The target was cytochrome b-c1 complex subunit 7-2, mitochondrial, from Arabidopsis thaliana.

Target sequence: MASFLQRLVDPRKNFLARMHMKSVSNRLRRYGLRYDDLYDPLYDLDIKEALNRLPREIVDARNQRLMRAMDLSMKHEYLPDNLQAVQTPFRSYLQDMLALVKRERAEREALGALPLYQRTIP

Starting antibody Fv, numbered sequentially along each chain: VH: EVQLVQSGAEVKKPGASVKVSCKASGYDFILYFIHWVRQAPGQGLEWIGYIALYNGEATYARKFQGRVTMTADTSTSTVYMELSSLRSEDTAVYYCARNLYLNFRVFPYWGQGTLVTVSS VL: DVQVTQSPSSLSASVGDRVTITCRSSQSLVDDDGFNYLSWYLHKPGKAPQLLIYEGSTRASGVPDRFSGSGSGTDFTLTISSLQPEDFATYYCQQYYSRPYTFGQGTKVEIK

The predicted pose of the binder on its target:
């Protein structure tokens, strides 16, 4: 099951999330996070694969945002207001690659069973 | 899969120190915290503190301040908790626990526990 | 320090019973965005604690639907809709609003 926190911040899956987009944006800005940072690679192999395909600099930047959010949260702090203002919480870096990974997996599953043998894909 | 494997049971005398290890695997070690929680016989759960793995900094509950030290070795993905000046009331099972992704104070993953017995 | 107090301290029940455990906090655990900083754990002797519920009402991954959490602010409830043999254990609430992250005293659910 996907993280409940991730489902709460996904505006495409929750009509109340659309009504609360300003609140979601503010929470992300307070911790210097992007929406795409909320996808957990441990429990979603498509997320893990997408991250493995992205440029290292994008993954490194993601990790630095995560570490900063960890530090702020445990100290009960937020980013300073001037830094909150320059955040881009909905600037995507993952969605196109994730869509590609999901499409490739769906095509593979439609073409047959694994791991016993590999089928040729047209 | 996430695994936290702790060191074995210890028997100590009052006044001694104990160092319990917690070896982590199956995830990106530096992106999480490790918390320590104990349970004395017949008692409830008690939070001791945590260590941030990305910088090695630890924070302790006030009750344990001055007696507990938490350290990490990122090369072996291992966290240590050392408790000094042991007393009989420190007899407990000690657990390490890892937080949920982006929810730093919620513990879905626990070590198997380490029994520390303090007796005369 | 924030204290959380559970009720009852123990109870006896049969398989299939509905069980309700309450947790009261000495101060509010809800933030400005409406998130409650309260979790519920199950603990059996000789085993590690198991996370059941966090944020007051969110079921952790792999936790059966019979477990539900409710409440907000200072008063919280864990409900087991139909008790199963594996549910006989001690249950703890924990506040994680502020350090130290304190646990309730526990509620032991025993076979009647």
């Amino acid at each position: 099951m996907a993280s409940f926190l991730q489902r709460l911040v996904d505006p495409r899956k929750n009509f109340l999330a659309r009504m609360h987009m300003k609140s979601v944006s503010n929470r992300l800005r307070r911790y210097g996070l992007r929406y795409d940072d909320l996808y957990d690679p441990l429990y979603d192999l498509d997320i893990k694969e997408a991250l493995n395909r992205l440029p290292r600099e994008i993954v490194d930047a993601r990790n630095q945002r995560l570490m900063r959010a960890m530090d702020l949260s445990m100290k009960h702090e937020y980013l300073p207001d001037n830094l909150q203002a320059v955040q881009t919480p909905f600037r995507s870096y993952l969605q196109d690659m994730l869509a590609l990974v999901k499409r490739e997996r769906a095509e593979r599953e439609a073409l047959g069973a694994l791991p016993l043998y590999q089928r040729t894909i047209p | 899969e996430v695994q936290l494997v702790q060191s074995g049971a210890e028997v100590k005398k009052p006044g001694a120190s104990v160092k319990v290890s917690c070896k982590a695997s199956g995830y990106d070690f530096i992106l999480y915290f490790i918390h320590w929680v104990r349970q004395a016989p017949g008692q409830g759960l008690e939070w001791i503190g945590y260590i941030a793995l990305y910088n090695g900094e630890a924070t302790y509950a006030r009750k344990f301040q001055g007696r507990v030290t938490m350290t990490a070795d990122t090369s072996t993905s291992t966290v240590y908790m050392e408790l000094s000046s042991l007393r009989s009331e420190d007899t407990a099972v000690y657990y390490c626990a890892r937080n949920l992704y982006l929810n730093f104070r919620v513990f879905p993953y626990w070590g198997q526990g380490t029994l520390v017995t303090v007796s005369s | 320090d924030v204290q959380v107090t559970q009720s009852p301290s123990s109870l006896s029940a049969s398989v299939g019973d509905r069980v309700t455990i309450t947790c009261r906090s000495s101060q509010s655990l809800v933030d400005d965005d409406g998130f409650n900083y309260l979790s519920w754990y199950l603990h059996k002797p000789g085993k590690a604690p198991q996370l059941l519920i966090y944020e007051g009402s969110t079921r952790a991954s792999g936790v059966p639907d019979r477990f539900s959490g409710s409440g907000s602010g200072t008063d919280f409830t864990l409900t087991i809709s139909s008790l199963q043999p594996e549910d006989f254990a001690t249950y703890y609430c924990q506040q994680y609003y502020s350090r130290p992250y304190t646990f309730g005293q526990g509620t032991k659910v025993e076979i009647k």

All structures and binding outcomes were computed predictions rather than laboratory measurements.

Trial 1 made heavy-chain I30F and Y101N. Ile30 had touched target Met67, while Tyr101 lay along target Leu38 to Pro41 and hydrogen-bonded to Arg62 and the Asp37 backbone. Against the starting design, the pair lost heavily on predicted binding. No reliable pose emerged. Asparagine was probably too small to replace the ring, although the mutations were not separated.

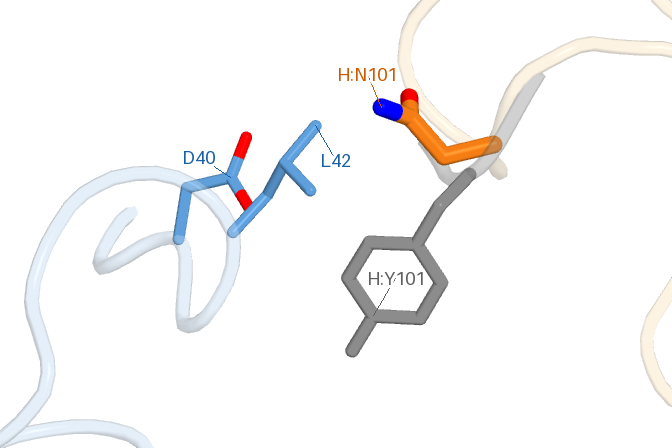
Heavy-chain Y101N near target Asp40 and Leu42, with the old binder overlaid on the new pose, the old side chain gray, the new orange and target residues blue. In every panel, a dashed line is a polar contact in that particular model; only those that persist from model to model count as bonds in the text.

Trial 2 combined light-chain Y37W, E55L and A60I. Tyr37 had grazed target Arg27, Glu55 had brushed target Phe4, and Ala60 had no steady contact. What they produced was much weaker predicted binding. The antibody could not be placed confidently, and such faint original contacts did not explain why.

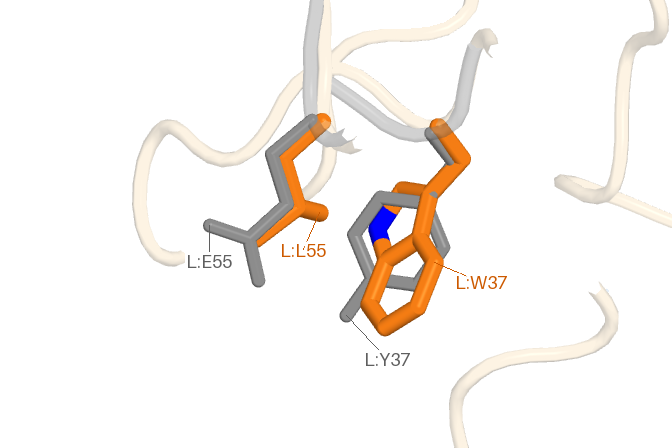
Light-chain E55L and Y37W, with the old binder overlaid on the new pose.

Trial 3 joined heavy-chain Y50W to light-chain D33W and E55I. Tyr50 had rested against target Met74, Asp33 formed salt bridges with target Arg27 and Arg30, and Glu55 skimmed target Phe4. Once these were introduced, the antibody became a far weaker binder in the prediction. Its placement was uncertain; losing a carboxylate beside the arginines may have contributed.

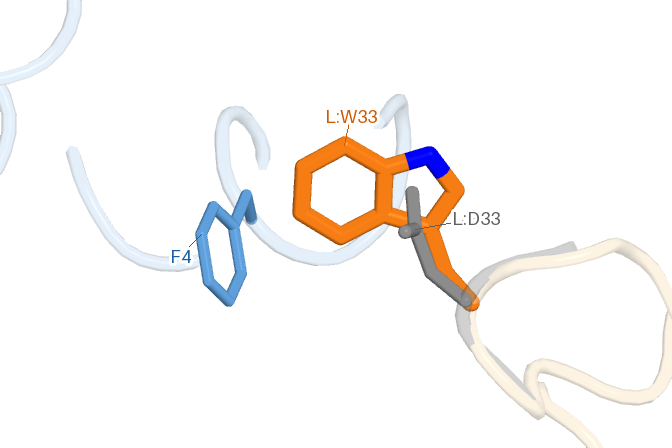
Light-chain D33W and target Phe4, with the old binder overlaid on the new pose.

Trial 4 made heavy-chain A52K, where alanine had no regular target partner. Judged against the current lead, still the starting design, its modelled hold was looser. Yet Lys52 formed a salt bridge with target Asp71. Heavy-chain Tyr54 already hydrogen-bonded to that aspartate, so the bridge perhaps added too little to repay stripping water from the lysine.

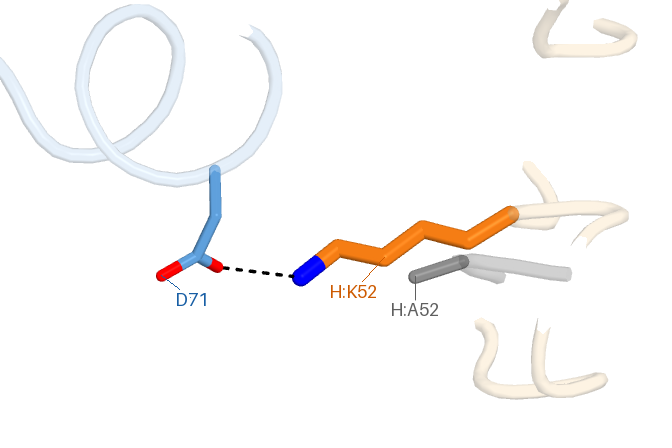
Heavy-chain A52K beside target Asp71.

Trial 5 paired light-chain E55V and S61L. Glu55 had lightly touched target Phe4, and Ser61 made no lasting contact. The variant was dropped, being predicted to bind worse. Val55 only grazed target Ser3 and Gln6, and the pose shifted, separating heavy-chain Tyr54 from target Met70 and heavy-chain Phe104 from target Ala69. Those losses on the helix may have outweighed new packing elsewhere.

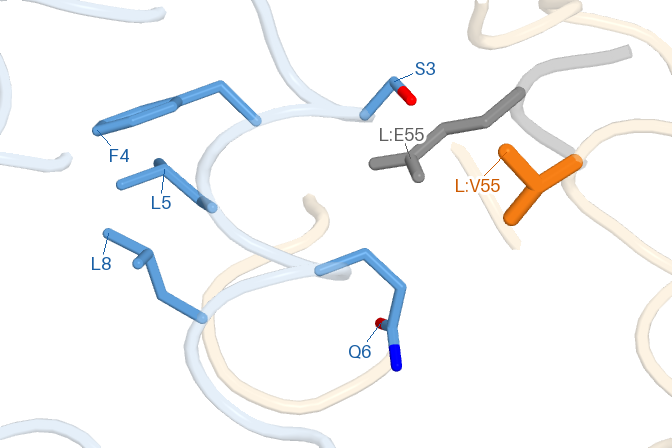
Light-chain E55V near target Ser3, Phe4 and Gln6.

Trial 6 combined heavy-chain Y101N with light-chain D33E and Y101L. The heavy-chain tyrosine had engaged target Asp37 to Pro41 and Arg62, the aspartate target Arg27 and Arg30, and the light-chain tyrosine target Met74. Against the current lead, the set lost badly on computed binding. With no trustworthy pose, removal of aromatic packing was only a plausible explanation.

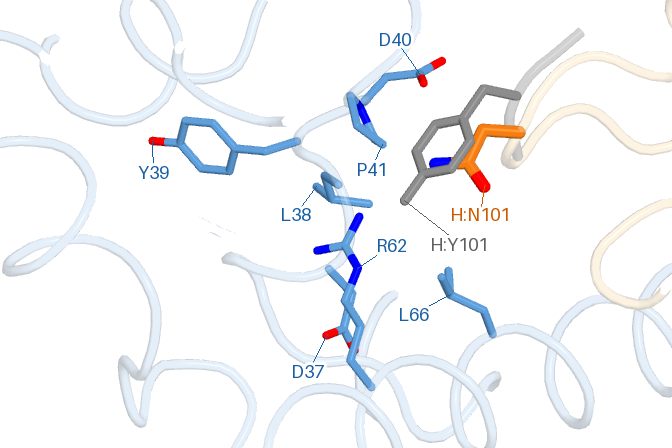
Heavy-chain Y101N with target Asp37 to Pro41, Arg62 and Leu66.

Trial 7 made light-chain R99F, replacing an arginine that hydrogen-bonded to the backbone of target Met74. What it produced in the prediction was probably weaker binding. Phe99 leaned against Met74 in a shifted pose, suggesting that nonpolar contact did not make up for the hydrogen bond.

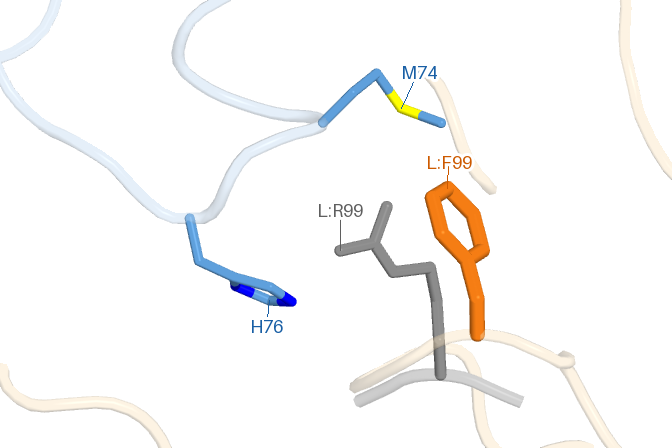
Light-chain R99F near target Met74 and His76.

Trial 8 combined heavy-chain Y54N with light-chain R59V and Y101L. Tyr54 had covered target Met67 and Met70 and hydrogen-bonded to Asp71. Arg59 had no consistent partner, and light-chain Tyr101 touched target Met74. With these in place, the antibody was expected to be a much weaker binder. No dependable pose resulted, but both lost rings had met methionines, whose sulfur-bearing side chains suit aromatic neighbours.

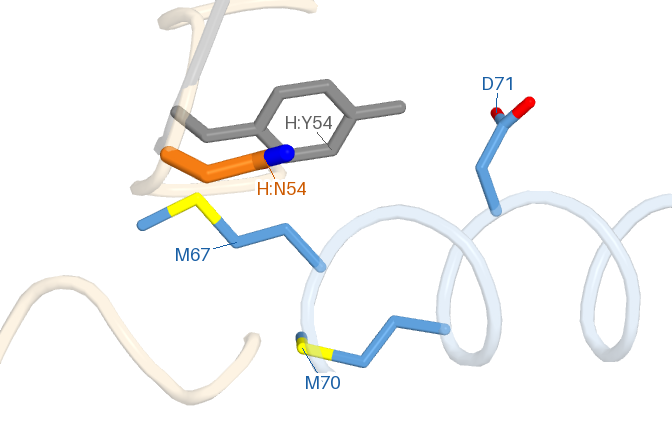
Heavy-chain Y54N with target Met67, Met70 and Asp71.

Trial 9 made light-chain F35D, A60L and R99Y. Phe35 had lain against target Arg27, Ala60 lacked a steady contact, and Arg99 bonded to the target Met74 backbone. Judged against the current lead, the predicted hold was neither firmer nor looser. The pose moved, Asp35 hydrogen-bonded to the target Met1 backbone, Tyr99 touched Met74, and Leu60 stayed unengaged. Gains and losses may have cancelled.

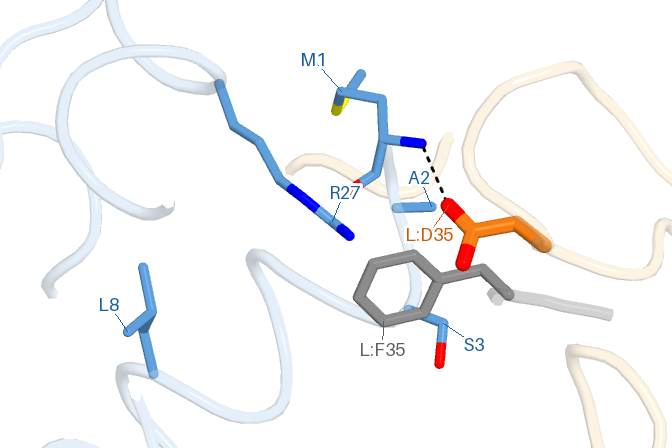
Light-chain F35D near target Met1, Ala2, Ser3 and Arg27.

Trial 10 made light-chain T58L, at a threonine without a stable target contact. The variant was set aside, as its predicted binding was probably worse. Leu58 merely brushed target Lys13, while heavy-chain Tyr101 gained target Val9 but stopped packing against Leu38 and Tyr39, possibly a poor exchange.

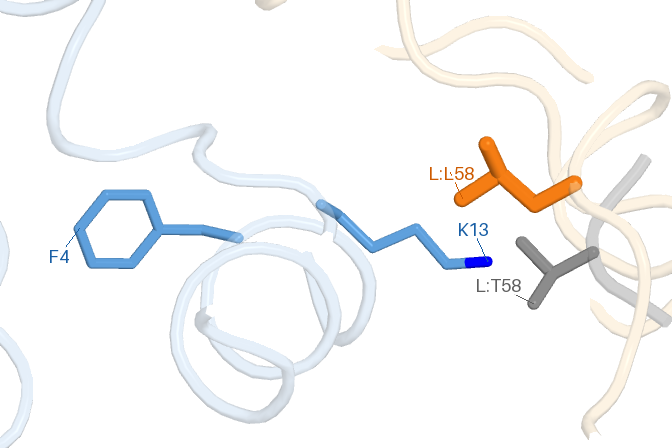
Light-chain T58L near target Phe4 and Lys13.

Trial 11 paired heavy-chain H35V with light-chain A60L. His35 had just reached target Met74, and Ala60 had no steady partner. Against the current lead, the pair likely lost on modelled binding. Neither new residue engaged the target, and some heavy-chain packing on target Leu66, Met67 and Met74 disappeared. His35 may have supported the neighbouring loops.

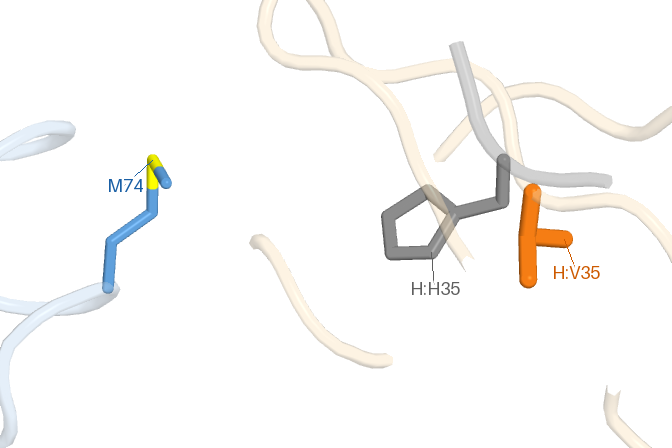
Heavy-chain H35V and target Met74.

Trial 12 made heavy-chain Y101F and R105H. Tyr101 had lined target Leu38 to Pro41 and hydrogen-bonded to Asp37 and Arg62; Arg105 touched target Met74 and bonded to His76 and the Ser73 backbone. What the pair produced was far weaker computed binding. The pose was unreliable. Phenylalanine lacks the hydroxyl and histidine lacks arginine's reach, so either could have broken hydrogen bonds.

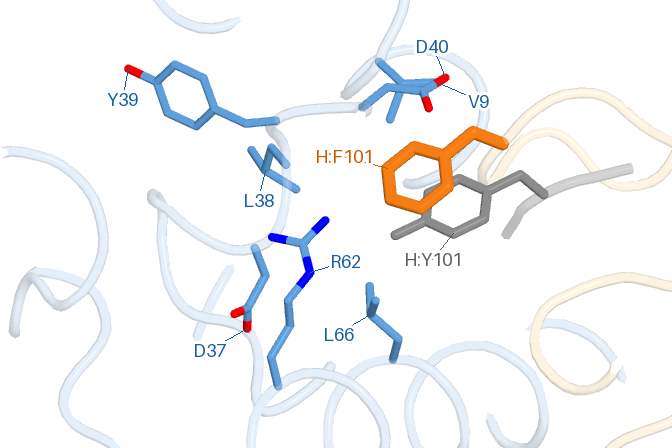
Heavy-chain Y101F with target Asp37 to Asp40 and Arg62.

Trial 13 made heavy-chain L102M in CDR-H3, where leucine had nestled against target Leu38 and Leu66. Once it was introduced, the antibody became a tighter predicted binder and the current lead. Met102 kept both contacts and also reached target Leu33. Its longer, flexible side chain apparently suited this hydrophobic patch, despite some lost packing elsewhere.

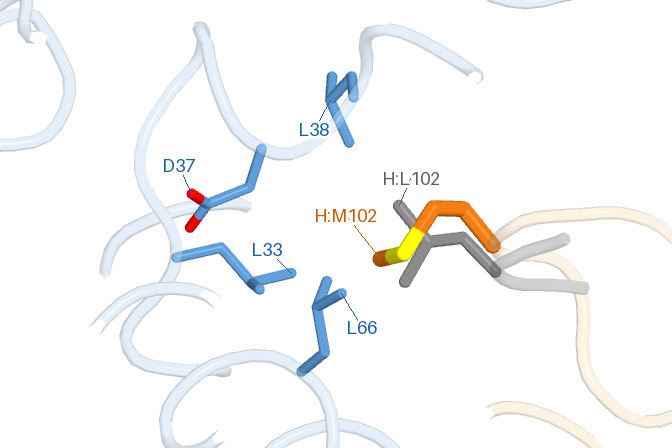
Heavy-chain L102M among target Leu33, Leu38 and Leu66.

Trial 14 built on that design with the heavy-chain reversion M102L, heavy-chain F104P and light-chain F35D. Met102 had touched the target's leucine patch, Phe104 target Ala69, Met70 and Ser73, and Phe35 target Arg27. Judged against the current lead, the modelled hold was slightly firmer, and all three were carried forward. In a shifted pose, Leu102 met target Leu38 and Leu66, Pro104 met target Met70, Ser73 and Met74, and Asp35 skimmed target Ala2 to Phe4. Light-chain Asp31 and Asp33 lost their salt bridges to target Arg27. Proline may have stiffened CDR-H3 against the helix, but its effect was not isolated.

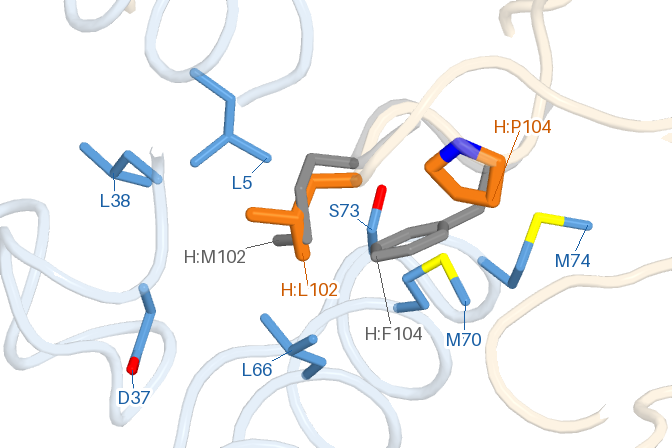
Heavy-chain M102L and F104P with target Leu38, Leu66, Met70, Ser73 and Met74.

Trial 15 added heavy-chain A52K and Y54H. Ala52 had no steady contact, and Tyr54 by now touched only target Met67. The variant was kept, being predicted to bind slightly better. Lys52 formed a salt bridge with target Asp71, and His54 retained Met67. The same bridge had accompanied a loss in trial 4, so the smaller neighbour or the altered pose may have made lysine more useful here.

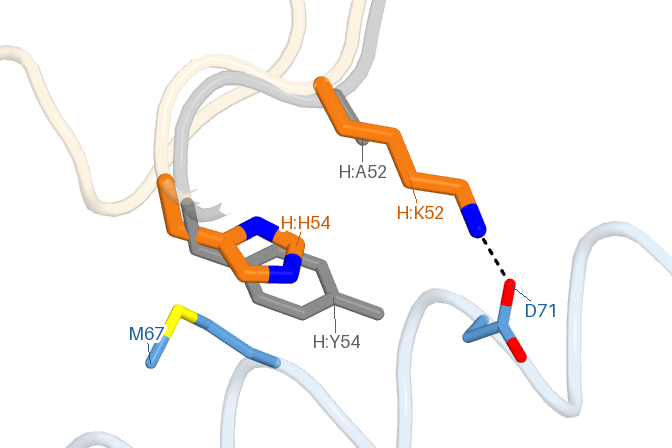
Heavy-chain Y54H and A52K beside target Met67 and Asp71.

The trial 15 design was the best overall, with far better predicted binding than the start. It carried heavy-chain A52K, Y54H and F104P and light-chain F35D.

Final sequence: VH: EVQLVQSGAEVKKPGASVKVSCKASGYDFILYFIHWVRQAPGQGLEWIGYIKLHNGEATYARKFQGRVTMTADTSTSTVYMELSSLRSEDTAVYYCARNLYLNPRVFPYWGQGTLVTVSS VL: DVQVTQSPSSLSASVGDRVTITCRSSQSLVDDDGDNYLSWYLHKPGKAPQLLIYEGSTRASGVPDRFSGSGSGTDFTLTISSLQPEDFATYYCQQYYSRPYTFGQGTKVEIK

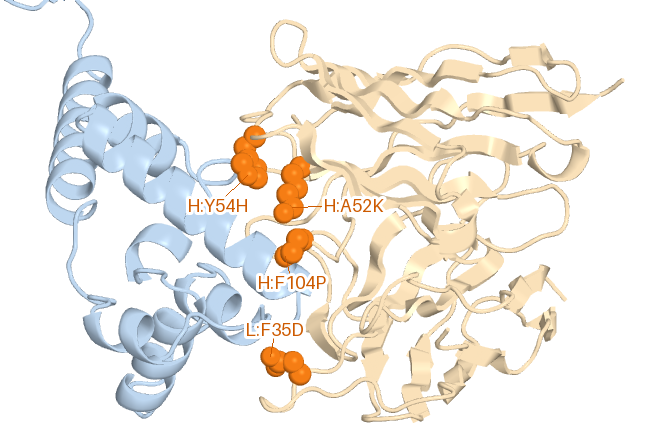
The whole final complex, with the target pale blue, the binder pale orange and side chains differing from the start as orange spheres.

The predictions favored an interface centred on CDR-H3. Heavy-chain Tyr101 supplied a ring and hydrogen bonds for target Asp37 to Pro41 and Arg62, leucine or methionine at 102 filled the target's leucine patch, and heavy-chain Pro104 and Arg105 followed target Met70 to His76. Aromatic heavy-chain Phe33 and Tyr50 and light-chain Tyr101 surrounded target Met74.

Complementary charges completed the favored site: light-chain Asp33 and Asp35 ended up paired with target Arg30 and Arg27, and heavy-chain Lys52, accompanied by His54, with target Asp71. The predictions argued against combinations that replaced either chain's Tyr101, and gave no encouragement to adding hydrophobic residues along CDR-L2, where they found little to touch.